# Designing an antibody Fv against aldolase FrzH

The binder covered a patch of FrzH, an aldolase from leotiomyceta, made up of a short helix, the loop leaving it, neighbouring strands and a further proline-containing loop. Every structure and change in binding described here was computed, and none was measured.

Target sequence: MAKHITSSEYDAVIATAYCYVEAMEKGSSKRAKEGFHPDGGIYGYVDGEFKGGSISNLFDFLDQSPEGHKIKAHLDVIAMTPTTAIVKTEVEMNPPETDYTDFLGMVKIDGKWQIVSKIFHSYPR

Starting Fv: VH: EVQLVESGGGLVQPKGSLKLSCAASGFTFSKYGFNWVRQAPGKGLEWVARISIWFKKPVTYYADSVKDRFTISRDDSQSMLYLQMNNLKTEDTAMYYCVRQKRQYWGQGTSVTVSS VL: DIQMTQSPASLSASVGETVTITCRASGNKEGYAAWFQQKQGKSPQLLVYNDDKLADGVPSRFSGSGSGTQYSLKINSLQPEDFGSYYCQHYSYPQYTFGGGTKLEIK

In silico complex, binder last:
């Protein structure tokens, strides 16, 4: 099969995922809105209760957060096609003292990669 | 201009109750989280409680010293923050400040004295 | 629980001097610090947030820094209006913790 995913496409996917990481670091939805599709969703467990819904819930949370968070992150493109991607984001956050593994589902829409889903697992330290 | 105005302080006996209010203006109230912070006479600052919104529901946190006695709440339609204080103790005597998260703006405070 | 050790508790300095106030968070709890100025009879006012970001309207002679659990506030070229009390604030989810304060007196 002919190769049709270039190194620049991998870079574009990672750059889009960094919109999310930077938004978490700044405690602001502004950067997140540059990377997420407005119809995107967020799903995961918080304190043992499943939460799922519009990505606007993440945006509201970020805007109501403290001024920001100290973050170390590692991002891997774990699956990719010409129009879809899955990025695994390993996040070490302080505050709160919590690690996250995120799976960011992405679609290329009109030439632009956008995150359409965040599913996550938290590891409180 | 951001404004936070506390009210409801006063003199109360031990084991009594008091409800503090904070009226907010100059910004979109529902976009922010809030704190209560107190300062005993001649002492430093002590965080009391925090409230924010997650998935359309309030999420609250309390200092150990006030947990189960104080309740923070908000009414976004009225742009009001509240602190219900029950089973008051003399060590709760302080100036109580309403504080907006993000570029922390502080009100001028309302005084609470718990004394026999 | 986090304790913030702020030092010195009091400090006397002359106009034009440079002073540094420090805080340390206990338990190796990393996090962002903020710094507040409180003048007698007034509510605290934010000077620095997120370790080193200057709040709007705060003179550039104020600066903050943080590394690990150690935080500092530096005031260059001290002015008469800078006397008062200073507090550090640390955020470690879910709570804020304040330092004990520093009373800055002008000689």
């Amino acid at each position: 099969m002919a190769k049709h995913i270039t190194s620049s496409e991998y870079d574009a996917v990672i750059a889009t995922a960094y919109c999310y990481v930077e938004a978490m670091e700044k405690g602001s939805s502004k950067r997140a809105k540059e990377g997420f599709h407005p119809d995107g969703g967020i799903y995961g467990y918080v304190d043992g209760e499943f939460k799922g819904g519009s990505i606007s819930n993440l945006f509201d949370f970020l805007d109501q957060s403290p001024e920001g968070h100290k973050i170390k992150a590692h991002l891997d493109v774990i699956a990719m096609t010409p129009t879809t991607a899955i990025v695994k984001t390993e996040v070490e956050m302080n505050p709160p003292e919590t690690d996250y593994t995120d799976f960011l589902g992405m679609v290329k829409i009109d030439g632009k990669w956008q995150i359409v889903s965040k599913i996550f697992h938290s590891y409180p330290r | 201009e951001v404004q936070l105005v506390e009210s409801g302080g006063g003199l109360v006996q031990p084991k009594g109750s008091l409800k503090l209010s904070c009226a907010a203006s100059g910004f979109t109230f529902s976009k922010y989280g809030f704190n209560w912070v107190r300062q005993a006479p001649g002492k430093g600052l002590e965080w009391v409680a925090r409230i924010s919104i997650w998935f359309k529901k309030p999420v609250t946190y309390y200092a150990d010293s006030v947990k189960d006695r104080f309740t923070i709440s908000r009414d976004d339609s009225q742009s009001m923050l509240y602190l219900q204080m029950n089973n008051l103790k003399t060590e709760d005597t302080a100036m109580y400040y309403c504080v907006r998260q993000k570029r922390q703006y502080w009100g001028q405070g309302t005084s609470v004295t718990v004394s026999s | 629980d986090i304790q913030m050790t702020q030092s010195p508790a009091s400090l006397s300095a002359s106009v034009g001097e440079t002073v540094t106030i420090t805080c340390r968070a206990s338990g190796n709890k990393e996090g962002y610090a903020a710094w507040f100025q409180q003048k007698q009879g007034k509510s605290p006012q934010l000077l620095v947030y997120n370790d080193d970001k200057l709040a709007d309207g705060v003179p550039s002679r104020f600066s903050g820094s943080g590394s690990g659990t150690q935080y500092s506030l530096k005031i260059n070229s001290l002015q008469p209006e800078d006397f008062g009390s200073y507090y550090c604030q640390h955020y470690s989810y879910p709570q804020y913790t304040f330092g004990g304060g520093t009373k800055l007196e002008i000689k």

Numbering runs sequentially along each chain, without an antibody numbering scheme. Binder residues are marked VH or VL, and unmarked residues belong to the target. Each variant was compared with the parent sequence, meaning the best design up to that point.

## The light chain and the target's loops

VL K29N with VL Y91F left predicted binding about unchanged. In CDR-L1, VL Asn29 only brushed Glu97, as the lysine had. In CDR-L3, VL Phe91 kept the tyrosine's contacts with Pro66 and Pro95, suggesting that the hydroxyl mattered little against these nonpolar rings. Neither edit was kept.

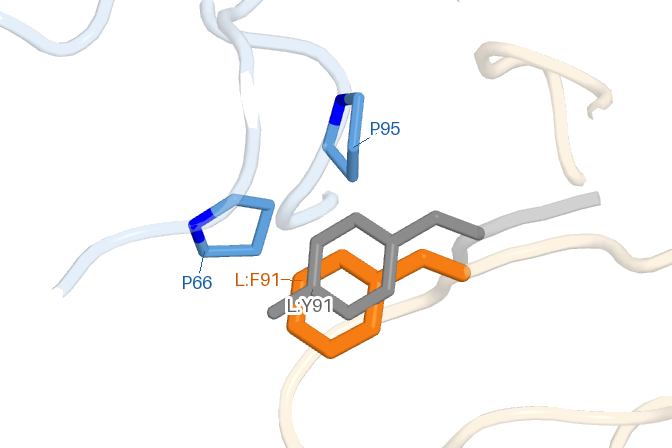
VL Y91F beside Pro66 and Pro95, with the old side chain gray, the new one orange and target residues blue. Each close-up shows one of several predicted models, with close polar atoms joined by dashes; the text goes by what most predictions agree on, which may be fewer bonds.

VL N50A, in CDR-L2, scored level with the parent sequence and was set aside. The asparagine had rested against Glu67, which the smaller alanine hardly reached. That contact appeared dispensable.

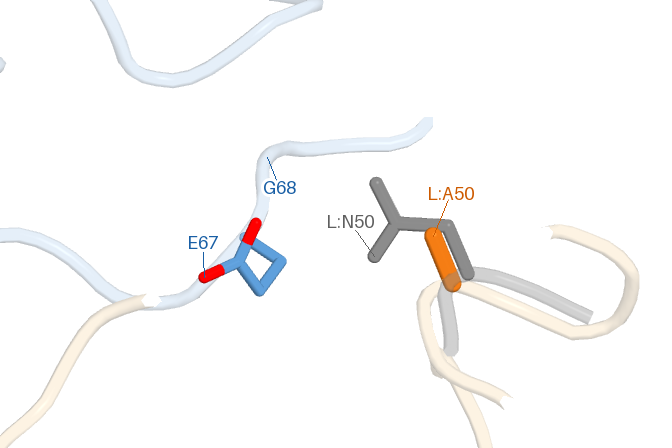
VL N50A near Glu67 and Gly68.

## Around the end of the helix

With VH Y32W and VH R103L, predicted affinity fell sharply, and both were discarded. VH Trp32 in CDR-H1 only grazed Asp63 and Gln64, adding little to the tyrosine's faint contact. In CDR-H3, VH Arg103 had made a backbone hydrogen bond to Glu67, whereas the leucine held no lasting contact. VH Ser30 also lost its bond to Gln64. Either the extra bulk or the loss of positive charge near an acidic surface could have been responsible.

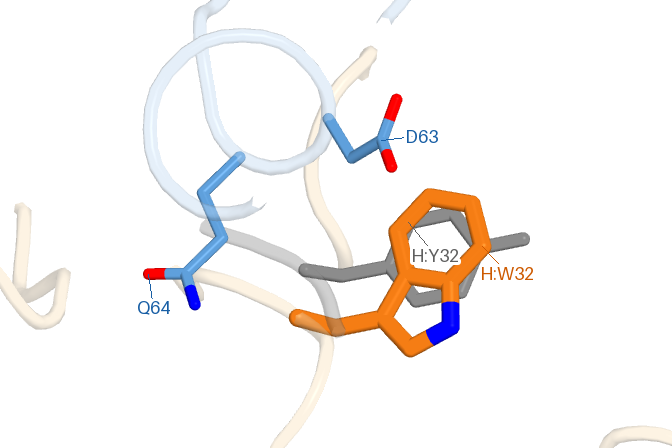
VH Y32W beside Asp63 and Gln64.

VH Y32F made no appreciable difference to predicted binding and was not retained. Both rings lay at the margin of Gln64, so the hydroxyl apparently had little to do.

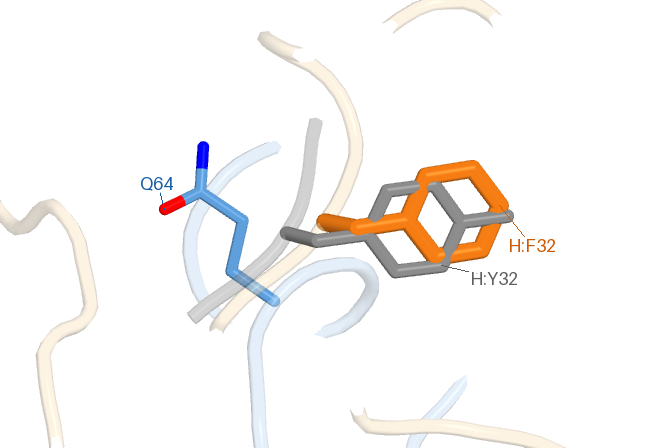
VH Y32F near Gln64.

VH Q101T, in CDR-H3, also scored alongside the parent sequence, which stayed in place. The glutamine had skimmed Gln64, Ser65 and Pro66, while the branched threonine settled against Pro66. VH Gln104 gained a hydrogen bond to Glu67, but VH Lys102 lost its bonds to the Asp63 and Pro66 backbone, perhaps cancelling the gains.

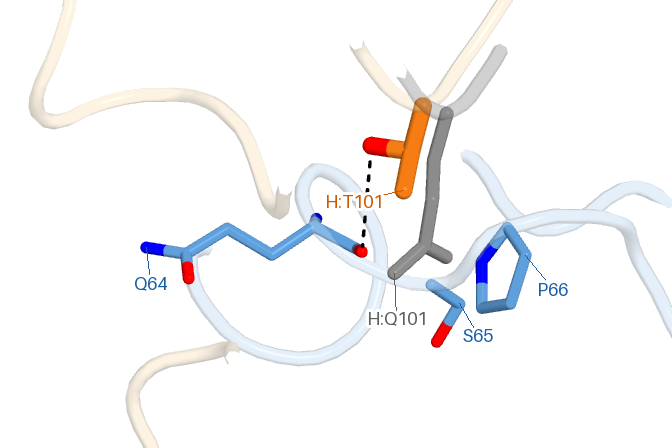
VH Q101T with Gln64, Ser65 and Pro66.

## The rim and centre of the long loop

VL Y91R was predicted to bind about as well as the parent sequence and was not adopted. Arginine preserved the contacts with Pro66 and Pro95, presumably through its aliphatic stem, and added a hydrogen bond to the Gly68 backbone. An aromatic ring did not seem essential here.

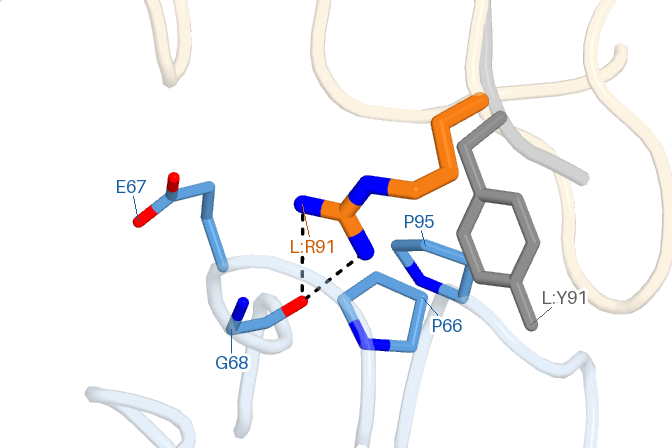
VL Y91R among Pro66, Glu67, Gly68 and Pro95.

VH K102Y with VL Y93L greatly reduced predicted binding, and the pair was rejected. VH Lys102 had hydrogen-bonded to the backbone of Gly27, Leu62, Asp63, Ser65 and Pro66, while VL Tyr93 had lain against Pro96. The variant could not be placed reliably on the target. Tyrosine cannot reproduce an ammonium group's bonding to clustered carbonyls, which offered a likely explanation, although the CDR-L3 edit may have contributed.

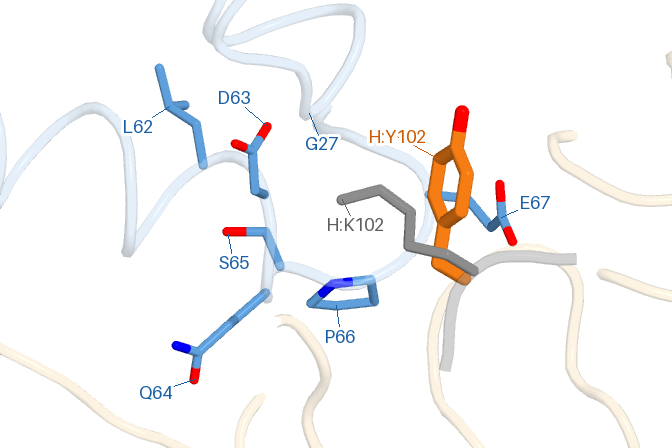
VH K102Y with Gly27 and the stretch from Leu62 to Glu67.

## CDR-H1, CDR-H2 and their neighbours

Predicted affinity held steady with VH S30N, which was not carried forward. Serine and asparagine both bonded to Gln64 through their own backbone, which probably explained why the side chain made little difference.

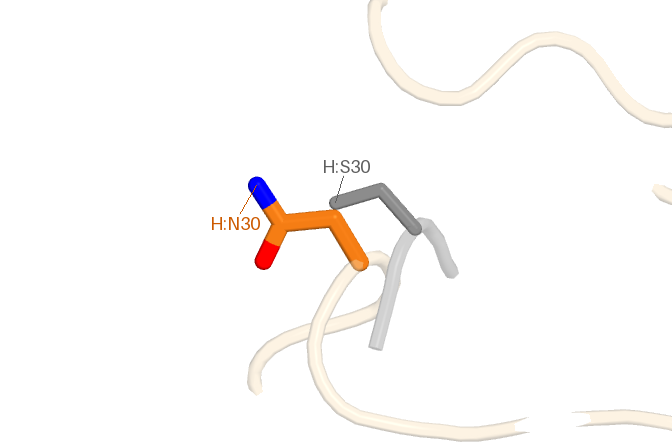
VH S30N, with no target residue near enough to be drawn.

VH F55V was predicted to destabilize the complex severely and was dropped. The CDR-H2 phenylalanine had covered Lys51 and Gly52 on a strand and Asn57 on the helix. With valine, no dependable binding pose emerged. Glycine leaves the target's backbone exposed to a flat ring, and valine was probably too short to cover it.

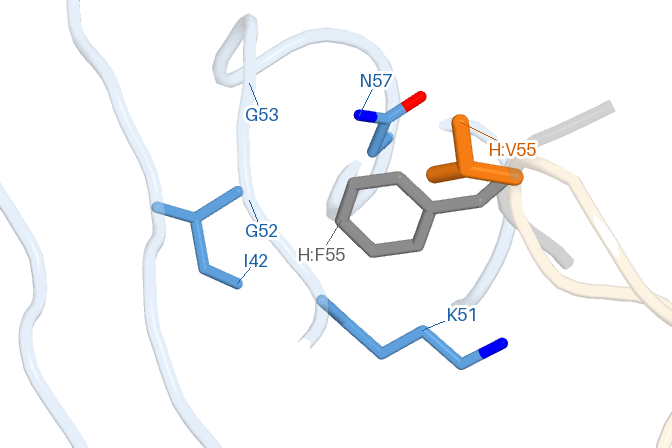
VH F55V with Ile42, Lys51, Gly52, Gly53 and Asn57.

VH I53T with VL Y32E scored far below the parent sequence, and neither was kept. VH Ile53 had touched Gln64 and bonded to it through its backbone, while VL Tyr32 had spread across Gly68, His69 and Lys70. The variant's placement was too uncertain to assign contacts. Both edits removed nonpolar surface, and the glutamate brought negative charge near Glu25 and Glu67, but their effects could not be separated.

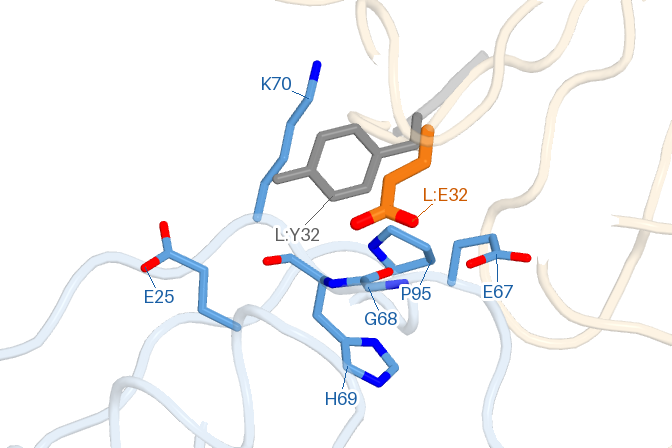
VL Y32E, laid onto the earlier design's pose, with Glu25, Glu67, Gly68, His69, Lys70 and Pro95.

VH F55W improved predicted binding and entered the parent sequence. Tryptophan retained the contacts with Lys51, Gly52 and Asn57 and extended to Ile42. Taken with the valine result, this suggested that the site rewarded a broad aromatic face.

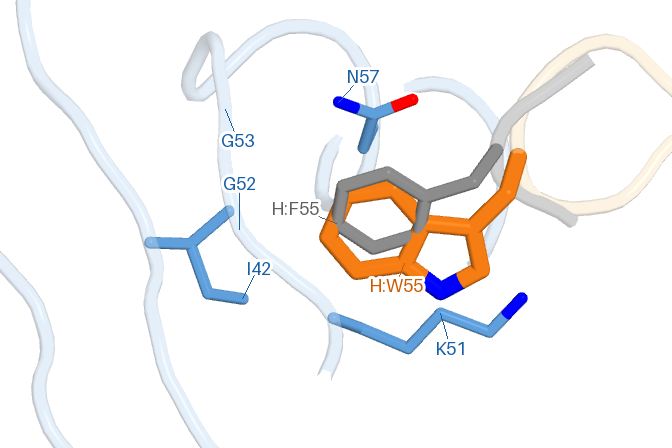
VH F55W against Ile42, Lys51, Gly52, Gly53 and Asn57.

Predicted affinity rose again with VH W54F and VH Q101T, and both were carried forward. In this parent sequence, VH Trp54 had contacted only Phe61, whereas the smaller phenylalanine met both Val46 and Phe61. VH Thr101 kept the glutamine's contact with Pro66 but lacked its bond to the Gln64 backbone. Nearby, VH Lys56 gained a salt bridge to Asp60. The threonine had been neutral earlier, hinting at a better fit of VH Phe54 beside VH Trp55, though that edit was never tried alone.

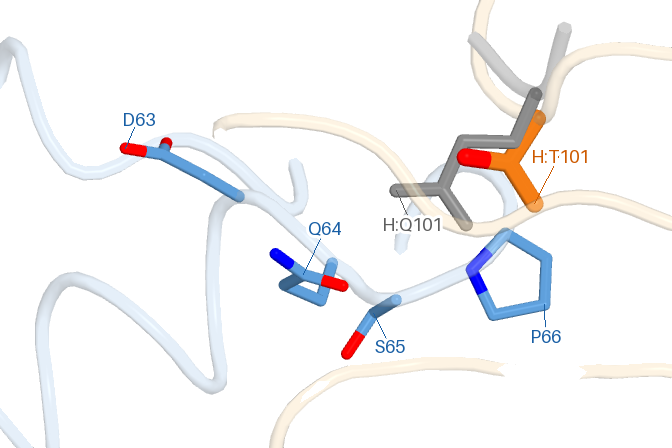
VH Q101T with Asp63, Gln64, Ser65 and Pro66.

## The Asp63 and Gln64 face

VH Y32R with VH S52M was predicted to bind better, and this variant became the parent sequence. VH Arg32 formed a salt bridge with Asp63, which the tyrosine had only skirted. In CDR-H2, VH Ser52 had scarcely reached Gln64, but the long, flexible methionine lay against Phe61, Gln64 and Ser65. Hydrogen bonds to Gln64 appeared from the VH Gly33 backbone and framework VH Arg74, and VH Trp55 bonded to the Gly52 backbone. Charge pairing and fuller packing may both have helped.

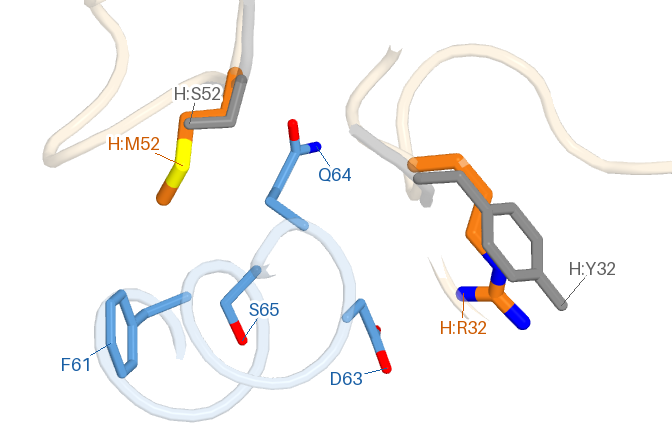
VH S52M and VH Y32R with Phe61, Asp63, Gln64 and Ser65.

VH K31Y with VH M52S reduced predicted binding and was not kept. VH Tyr31, like the lysine, stayed at the fringe of Asp63 and Gln64. The restored serine touched Gln64 but could not reach Phe61 or Ser65, and the bonds to Gln64 from VH Gly33, VH Arg74 and VH Thr101 disappeared.

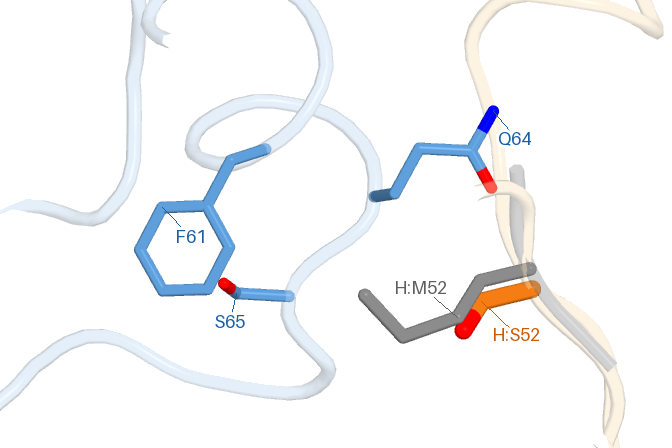
VH M52S with Phe61, Gln64 and Ser65.

Paired instead with VL K29H, VH M52S again scored below the parent sequence and was discarded. VL His29 hydrogen-bonded to Glu97, where the lysine had simply made contact. The serine again touched only Gln64, and the same surrounding bonds were lost. This recurrence with a different partner edit suggested that methionine supported the network around Gln64.

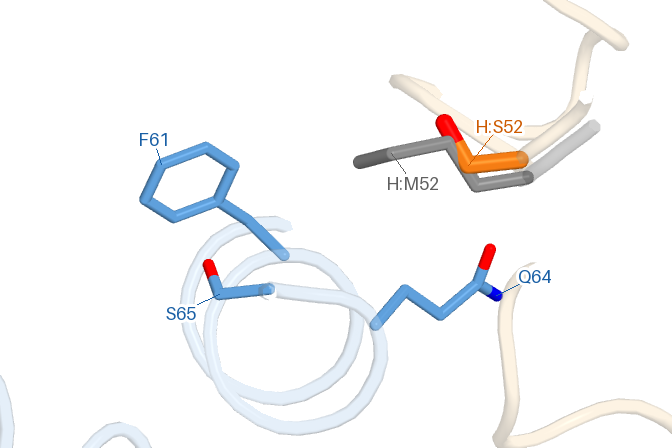
VH M52S beside Phe61, Gln64 and Ser65.

Predicted affinity fell with VH R32Y and VH G33T, leaving the parent sequence in place. Returning to tyrosine removed the Asp63 salt bridge. VH Thr33 hydrogen-bonded to the side chain and backbone of Gln64, replacing the glycine's backbone bond, but VH Met52 lost contact with Gln64 and Ser65, and VH Ser30 lost its bond. The missing charge, crowding by threonine, or both could have accounted for the decline.

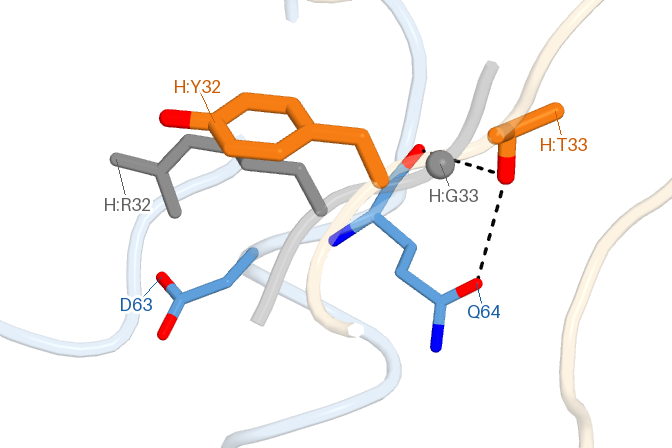
VH G33T and VH R32Y with Asp63 and Gln64.

## CDR-H3 at the helix exit

VH K102D was predicted to bind far worse and was rejected. The lysine had bonded to the backbone of Gly27, Leu62 and Ser65 and lain against Asp63, while aspartate merely grazed Pro66. New salt bridges from VH Lys31 to Asp60 and VH Arg103 to Glu67 did not compensate. Carbonyls at a helix's C-terminal end suit a positive hydrogen-bond donor, and neither aspartate nor the earlier tyrosine supplied one.

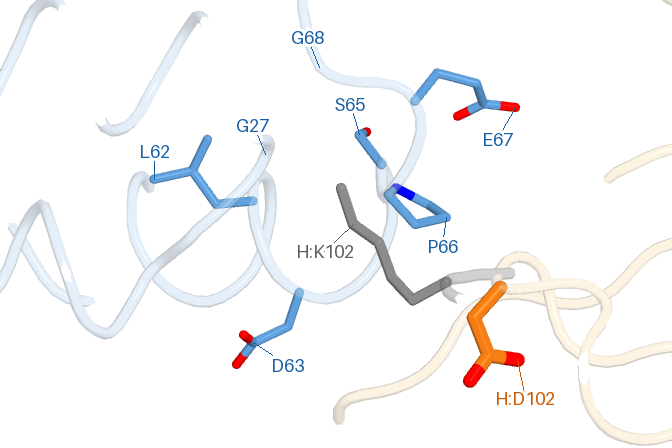
VH K102D with Gly27, Leu62, Asp63, Ser65, Pro66, Glu67 and Gly68.

## What the FrzH surface favored

The best design carried VH Y32R, S52M, W54F, F55W and Q101T, with VL unchanged. It was predicted to bind far better than the starting Fv, and its interface was modelled with confidence.

Final Fv: VH: EVQLVESGGGLVQPKGSLKLSCAASGFTFSKRGFNWVRQAPGKGLEWVARIMIFWKKPVTYYADSVKDRFTISRDDSQSMLYLQMNNLKTEDTAMYYCVRTKRQYWGQGTSVTVSS VL: DIQMTQSPASLSASVGETVTITCRASGNKEGYAAWFQQKQGKSPQLLVYNDDKLADGVPSRFSGSGSGTQYSLKINSLQPEDFGSYYCQHYSYPQYTFGGGTKLEIK

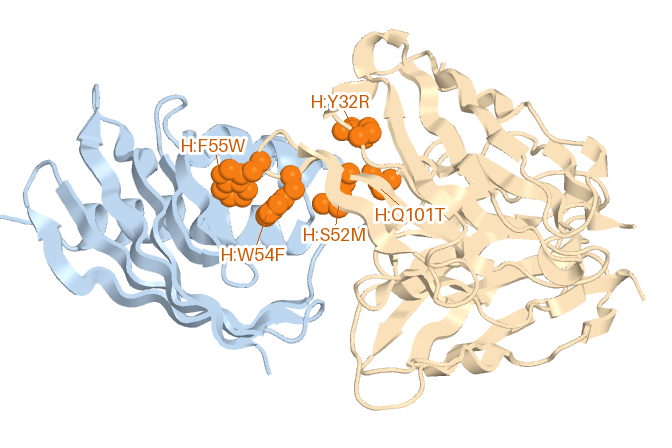
The final complex, with the target pale blue, the binder pale orange and side chains that differ from the start shown as orange spheres.

The predictions favored lysine at VH 102, reaching the backbone carbonyls at the helix exit, and a large aromatic at VH 55, with tryptophan spanning Ile42, Lys51, Gly52 and Asn57. With support only from paired edits, they also favored phenylalanine at VH 54 against Val46 and Phe61, methionine at VH 52 beside Phe61 and Gln64, and arginine at VH 32 opposite Asp63. VH 30, 91's neighbour in neither sequence nor chain, aside, the clearest tolerance lay at VL 50 and VL 91; VH 30 itself accepted asparagine, and VH 101 accepted threonine.

The changes to avoid, according to the predictions, were an acid at VH 102 and a small side chain at VH 55. Caution also applied to shrinking VH Met52 or replacing VH Gly33, VH Ile53, VH Arg103, VL Tyr32 or VL Tyr93, each of which was altered only in pairs that scored lower. An added hydrogen bond or salt bridge did not by itself raise predicted affinity, and the favored designs filled the space beside Phe61 while preserving the bonds around Gln64.